Minibinder design against Ureaplasma dihydrofolate reductase

The starting design is a helical minibinder of 71 residues that rests its first and third helices against dihydrofolate reductase from Ureaplasma. All structures and changes in binding described here come from computer prediction, not from laboratory measurement.

Target sequence: MLKFIWCQTSNGGVAKDARLPWYVEEQHHHFLEQIKGQVVVYGQYLFNNFLENQVIEGVDNIMYSSTVQEPQDGSFQVTNQQRYILSLAENRDVYIIGGIKIFNIFIDLVEELVVYELKNFYHCDRYLNLDFKNFELISETEYNQFYLKTYRRVSK

Starting binder sequence: SKERLIEKLRENVLSIFADNPHILEQPKTEKYYKGLVEYFKFFFPALSDEEILEIVKEQEEKAREIIKAQQ

Here is the predicted structure of the unmutated complex.
């Protein structure tokens, strides 16, 4: 299944100075457990600026890019084909983790949105404004410092 | 370089404590430090747990001094 997974403030804040302004241990643990052993997709900006040019351990890494050369050591794959990502999603969970540009590329294809909505205020300089009109909230779980909200695409 | 990653980790750790001052009020248990090391390891996997822990403790002390000086 093709999924988005991200953490935000209640007003859609997702970053400050090319980093996360929050540390929420329970949210971070939940995120790691969700992606463990799965396919994870991200753009070049997230890789360069949030991951310091390093792959995520314990997942199958895919960069969605038209310009990055796939490394010969196989540490991550590179594709610019939405079809390839969709084909993987037929047999496995595929998590798109961002950034904003990559979310916008896949918003009309994604089946499920997994959202950590933080309870506390954080100053942000980047905001995510996805259109949820074709999605319905199917699950909401309250944690101490966040809500876990899951949305599913409305058929037809 | 490794030195660049260490400097970037220092900045990031200090910024986390500045943006999340309530963390500085938590008990300084082994679990507390393990959680912080695990968090920063995700963003800095090329650094060892020991290197990350040293920087976390260094910047924690610095953050306390900054907050104390503002009071």
């Amino acid at each position: 299944m093709l999924k988005f997974i991200w953490c935000q403030t209640s007003n859609g804040g997702v970053a400050k100075d090319a980093r996360l302004p929050w540390y929420v241990e329970e949210q971070h643990h939940h995120f790691l457990e969700q992606i463990k052993g799965q396919v994870v997709v991200y753009g070049q900006y997230l890789f360069n600026n949030f991951l310091e040019n390093q792959v995520i351990e314990g997942v199958d890494n895919i960069m969605y890019s038209s310009t990055v050369q796939e490394p010969q050591d196989g540490s991550f794959q590179v594709t610019n084909q939405q079809r390839y990502i969709l084909s993987l999603a037929e047999n496995r969970d595929v998590y798109i983790i961002g950034g904003i540009k990559i979310f916008n590329i896949f918003i009309d294809l994604v089946e499920e949105l997994v959202v950590y909505e933080l309870k506390n205020f954080y100053h942000c300089d980047r905001y995510l404004n996805l259109d949820f009109k074709n999605f319905e909230l199917i699950s909401e779980t309250e944690y101490n410092q966040f809500y876990l909200k899951t949305y599913r695409r409305v058929s037809k | 370089s490794k030195e660049r990653l260490i400097e970037k980790l220092r900045e990031n750790v200090l910024s986390i404590f500045a943006d999340n001052p309530h963390i500085l009020e938590q008990p300084k248990t082994e679990k507390y430090y393990k959680g912080l090391v695990e968090y920063f390891k995700f963003f800095f996997p090329a650094l060892s747990d020991e290197e990350i822990l040293e920087i976390v403790k260094e910047q924690e002390e610095k953050a306390r001094e900054i907050i104390k000086a503002q009071q």

On the binder's helix 1, L5 and K8 meet target E52, S15 and D19 meet target R19, and I16 lies against target W22. Binder N20, in the following loop, hydrogen bonds to the target's backbone at P21 and Y23, and to Y122. On helix 3, binder L36 and Y39 flank target Y23, while binder F42 sits among target H28, F31, L32, L51 and I56. Each round alters the parent sequence, meaning the best design up to that point.

Round 1. N to E at position 12 is predicted to be tolerated, with no clear change in binding. On helix 1, the asparagine only grazes target R19. The glutamate rests against that arginine but also brings a negative charge near target E52, so attraction and repulsion may cancel. The parent sequence is kept.

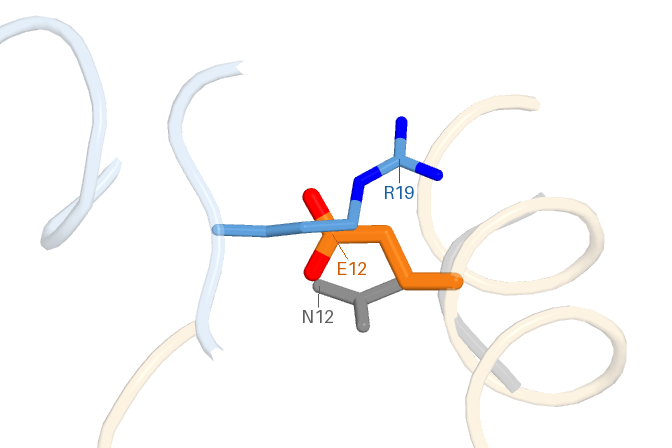
N to E at position 12 beside target R19, with the old side chain in gray, the new one in orange and the target in blue. Each close-up shows one of several predicted models, with close polar atoms joined by dashes; the text counts only contacts that most of the models share.

Round 2. K to F at position 8 is predicted to diminish binding. The helix 1 lysine both lies against target E52 and forms a salt bridge with it. Phenylalanine keeps the contact but has no charge, and a nonpolar ring is probably a poor neighbor for the carboxylate. The lysine stays.

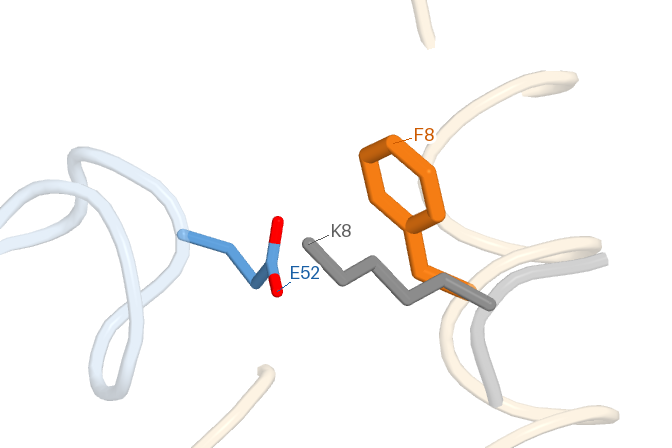
K to F at position 8, with target E52.

Round 3. Y to S at position 39 is predicted to be severely damaging. From helix 3, the tyrosine packs against target Y23 and H28 and hydrogen bonds to the backbone of target W22. Serine is probably too short to do either job, and the variant cannot be placed reliably on the target. It is discarded.

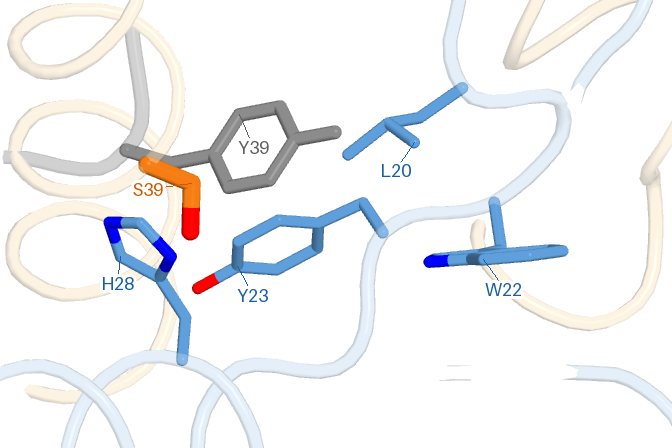
Y to S at position 39, with target L20, W22, Y23 and H28.

Round 4. Together, K to E at position 8, L to F at position 36 and F to Y at position 42 are predicted to destabilize the complex greatly. No dependable binding arrangement emerges, so the parent sequence offers the only clues. Glutamate would face the like charge of target E52, phenylalanine adds bulk beside target Y23, and tyrosine puts a hydroxyl into a largely hydrophobic pocket. Any of these could be responsible, and none is kept.

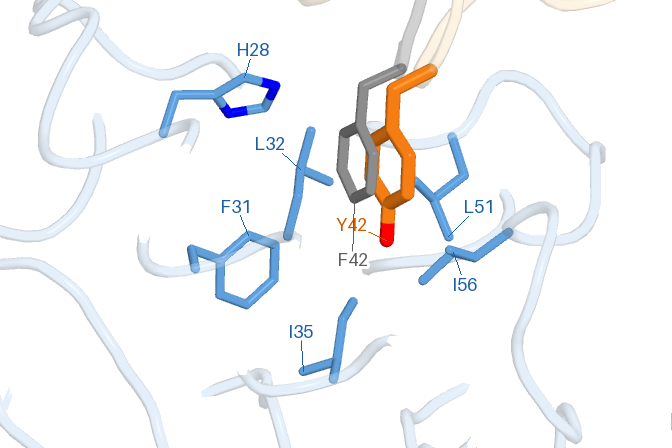
F to Y at position 42, overlaid on the earlier design's pose, with target H28, F31, L32, I35, L51 and I56.

Round 5. With I to R at position 16, the binder is predicted to bind far more weakly. The helix 1 isoleucine supplies a compact nonpolar surface against target W22. A long, charged arginine may fit badly there, especially with target R19 nearby, although the variant's placement is too uncertain to show this. Isoleucine is retained.

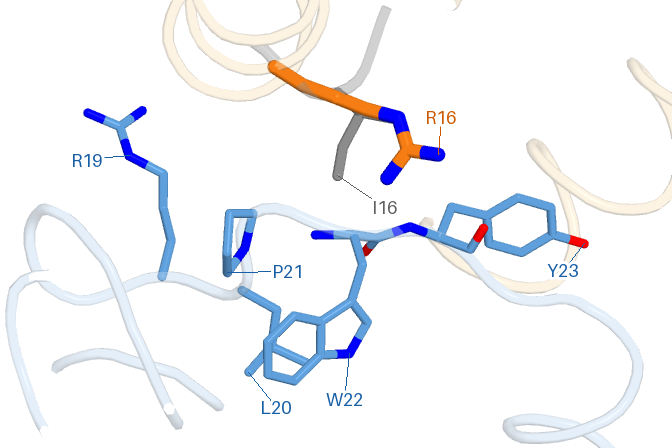
I to R at position 16, with target R19 through Y23.

Round 6. L to V at position 36 performs about as well as the parent sequence in silico. Both helix 3 residues touch target Y23 and hydrogen bond to it through their own backbone, which suggests that a smaller aliphatic side chain suffices. Elsewhere, binder N12 gains contacts with target R19 and the L20 backbone, while binder D19 and N20 lose some of theirs. The parent sequence is unchanged.

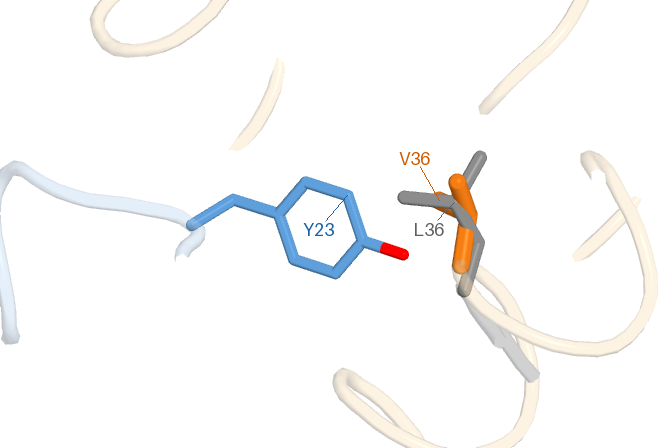
L to V at position 36, with target Y23.

Round 7. Y to H at position 39 underperforms in silico and is dropped. Histidine still lies against target Y23, but it loses the contact with target H28 and the hydrogen bond to the target's W22 backbone. The penalty is milder than with serine, suggesting that a ring does part of the job and that tyrosine's length and hydroxyl do the rest.

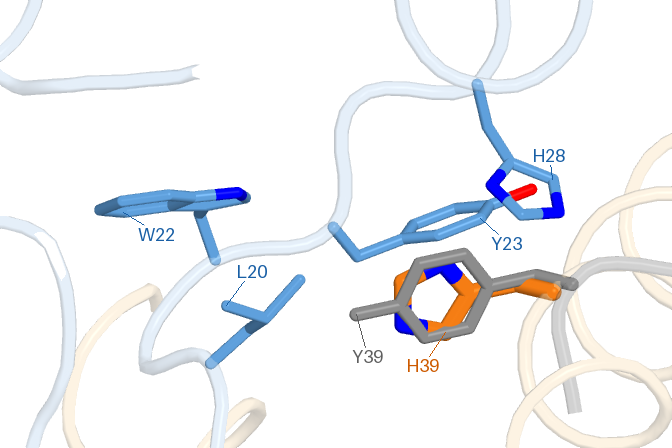
Y to H at position 39, with target L20, W22, Y23 and H28.

Round 8. The combination of S to D at position 15, K to L at position 31 and L to P at position 36 is predicted to diminish binding sharply. Binder D15 gains a salt bridge to target R19, and position 31 gives up only a marginal contact with target E25. Binder P36 still touches target Y23 but loses the backbone hydrogen bond. Proline lacks an amide hydrogen and tends to distort helices, making it a plausible but unproven cause. The set is rejected.

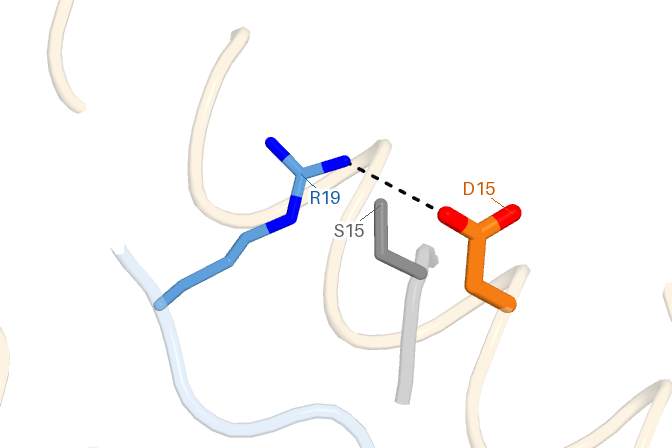
S to D at position 15, with target R19.

Round 9. D to N at position 19 is predicted to be advantageous, and the variant becomes the parent sequence. At the end of helix 1, the aspartate forms salt bridges with target K16 and R19, whereas asparagine keeps only the packing against target P21. Elsewhere, binder N12 settles against target R19 and binder P45 reaches target E57, while binder K8 loses its salt bridge. These contacts do not readily explain the gain, though a neutral amide may be easier to shield from water.

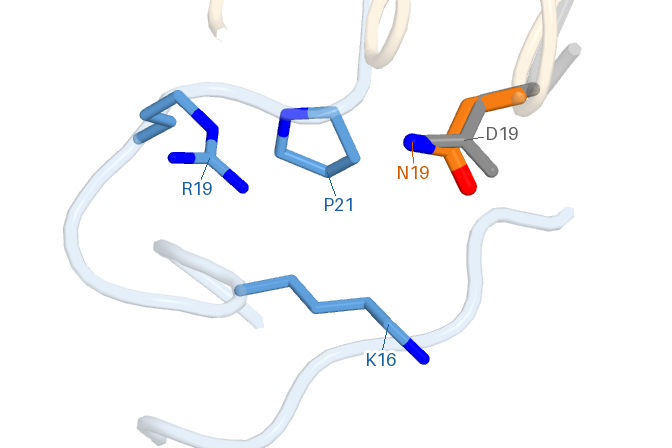
D to N at position 19, with target K16, R19 and P21.

Round 10. H to Q at position 22 is predicted to be neutral. The histidine, on helix 2, only brushes target Q145, and the glutamine finds no lasting partner, so this position probably contributes little. A new salt bridge from binder E11 to target R19 brings no evident benefit. The substitution is not adopted.

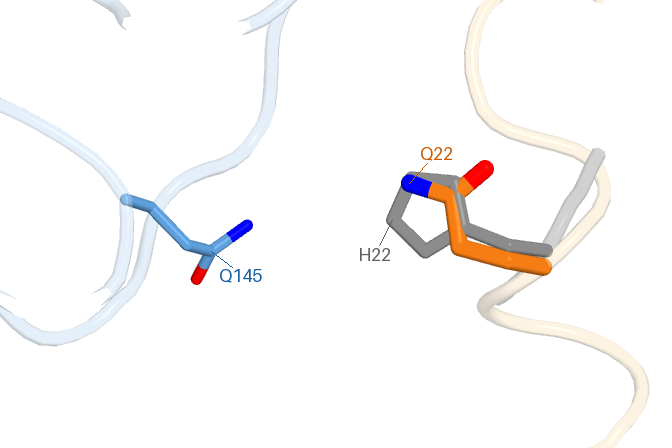
H to Q at position 22, with target Q145.

Round 11. K to R at position 8, E to A at position 11 and E to Q at position 38 are predicted to be tolerated as a set, with binding about level. Binder R8 forms a salt bridge with target E52, and position 11 remains at the fringe of target R19. On helix 3, binder Q38 loses the hydrogen bond to target H29 and only skims target H28. The changes may be minor or may offset each other. The parent sequence stands.

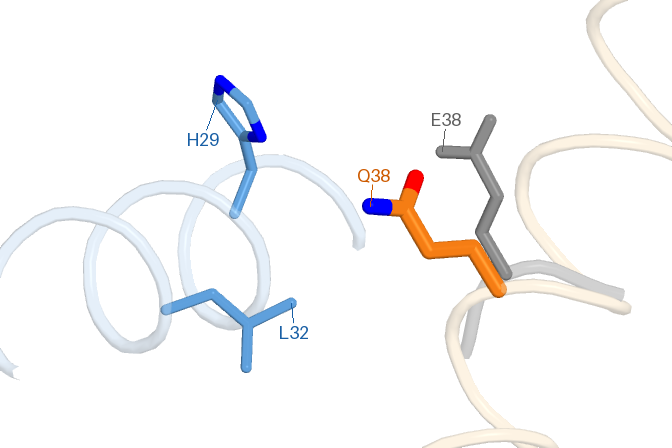
E to Q at position 38, with target H29 and L32.

Round 12. A variant with K to Q at position 8, Y to H at position 39 and F to L at position 43 is predicted to bind much more weakly. Binder Q8 still touches target E52, but H39 again keeps only target Y23. Binder L43 loses the phenylalanine's packing against target L20 and its backbone hydrogen bond to target Q54, and binder I16 comes away from target W22. Histidine was already unfavorable alone, and shrinking a second aromatic residue may compound the loss. Nothing is carried forward.

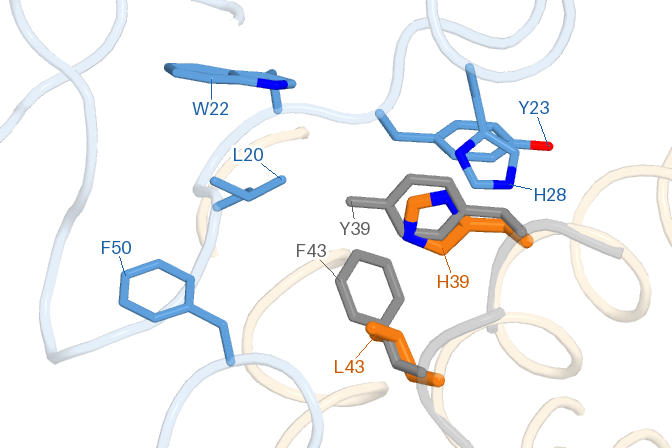
Y to H at position 39 and F to L at position 43, with target L20, W22, Y23, H28 and F50.

Round 13. L to M at position 5, F to L at position 44 and A to S at position 46 jointly underperform in silico. Binder M5 loses the leucine's packing against target E52 and hardly reaches target Q54. In the loop after helix 3, binder L44 still meets target E52 and S46 adds a hydrogen bond to target Q54. Binder I16 again leaves target W22. Lost packing may outweigh the added polar contacts, and the variant is set aside.

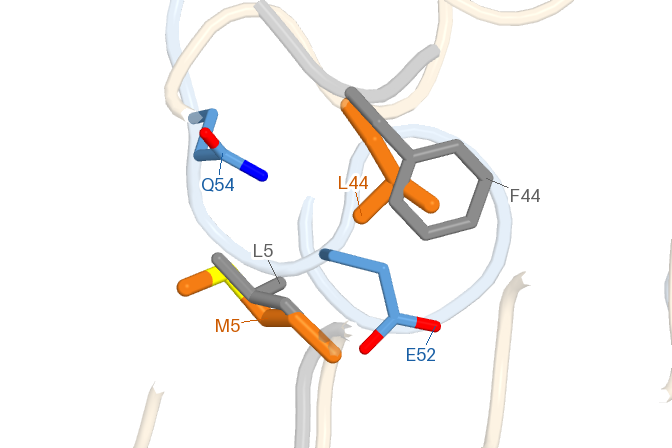
F to L at position 44 and L to M at position 5, with target E52 and Q54.

Round 14. I to L at position 23, L to E at position 36 and F to L at position 44 are together predicted to be highly damaging, and are not kept. How the variant would sit is unresolved. In the parent sequence, binder I23 and L36 both pack against target Y23, and F44 against target E52. A charge beside the tyrosine ring is a likely liability, but its effect cannot be separated from the other substitutions.

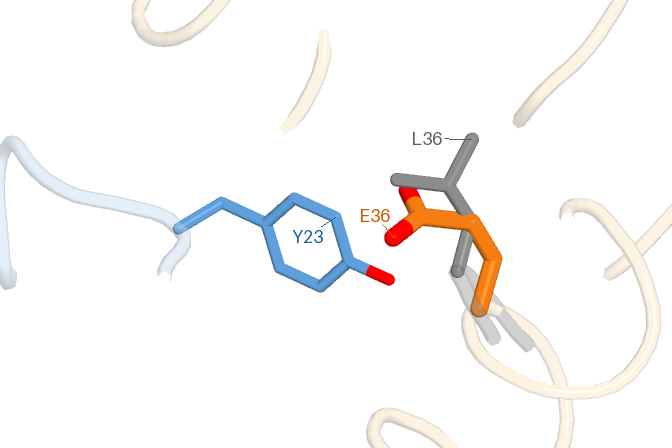
L to E at position 36, overlaid on the earlier design's pose, with target Y23.

Round 15. N to Y at position 12, K to P at position 28 and E to K at position 38 are together predicted to boost binding. Binder Y12 lies against target R19 and adds a hydrogen bond to the target's L20 backbone. Binder K38 keeps the hydrogen bond to target H29 and packs against target L32, while loop position 28 has no steady contact before or after. Binder K8 regains its salt bridge, and binder F44 reaches target R19. Aromatic rings pair well with arginine, and proline may stiffen the loop, but no single substitution can be credited. All three enter the parent sequence.

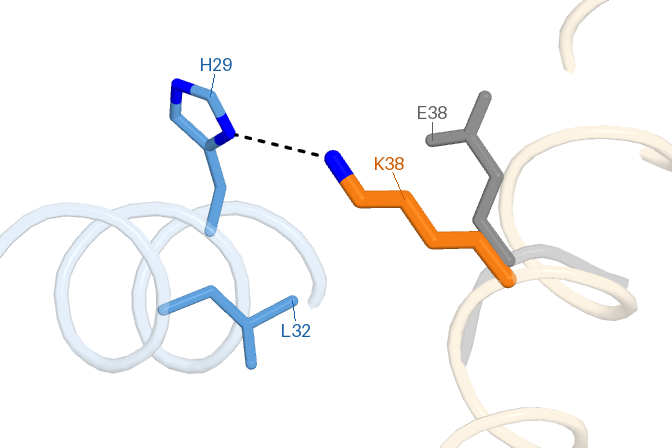
E to K at position 38, with target H29 and L32.

Round 16. I to E at position 16, F to E at position 42 and A to R at position 46 are predicted to destabilize the complex drastically, leaving no credible docked arrangement. In the parent sequence, binder I16 covers target P21, W22 and Y23, F42 fills the pocket around target F31, and A46 touches target Q54. Burying carboxylates at the first two sites would probably be costly, though the individual effects are unknown. The parent sequence is retained.

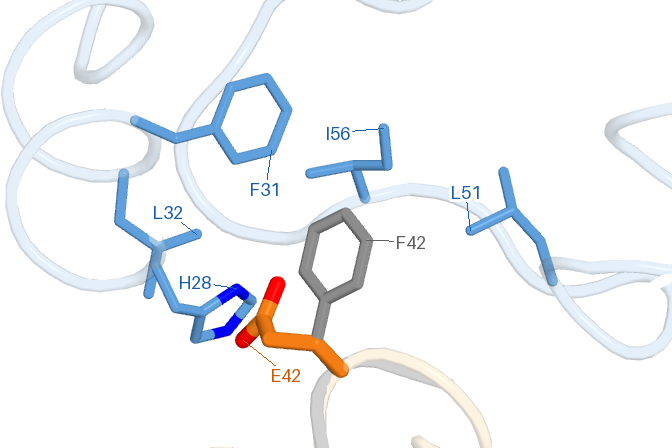
F to E at position 42, overlaid on the earlier design's pose, with target H28, F31, L32, L51 and I56.

The best design is the one from round 15, which differs from the start by Y12, N19, P28 and K38. It is predicted to bind far more tightly than the starting design, and its interface is modelled with confidence.

Final binder sequence: SKERLIEKLREYVLSIFANNPHILEQPPTEKYYKGLVKYFKFFFPALSDEEILEIVKEQEEKAREIIKAQQ

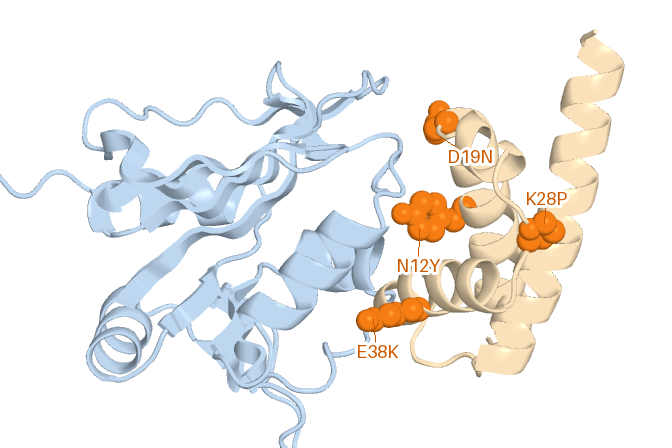
The final complex, with the target in pale blue, the binder in pale orange and the side chains that differ from the start as orange spheres.

Against this target, the predictions favor a close fit to the loop from R19 to Y23. The clearest preferences are for tyrosine at binder position 39, combining ring packing with a hydrogen bond to the target's backbone, and for nonpolar isoleucine over arginine at position 16. Binder N20 adds hydrogen bonds along the same loop, and position 36 accepts leucine or valine beside target Y23. Binder F42 and F43 cover the neighboring hydrophobic surface, although they were changed only in combinations.

Around this core, the predictions favor asparagine over aspartate at binder position 19 and lysine over phenylalanine at position 8, facing target E52. Binder Y12, P28 and K38 are supported as a group. Smaller side chains at position 39 are best avoided, as probably are charges at the nonpolar contacts and proline within helix 3. Extra salt bridges to target R19 bring no consistent predicted gain.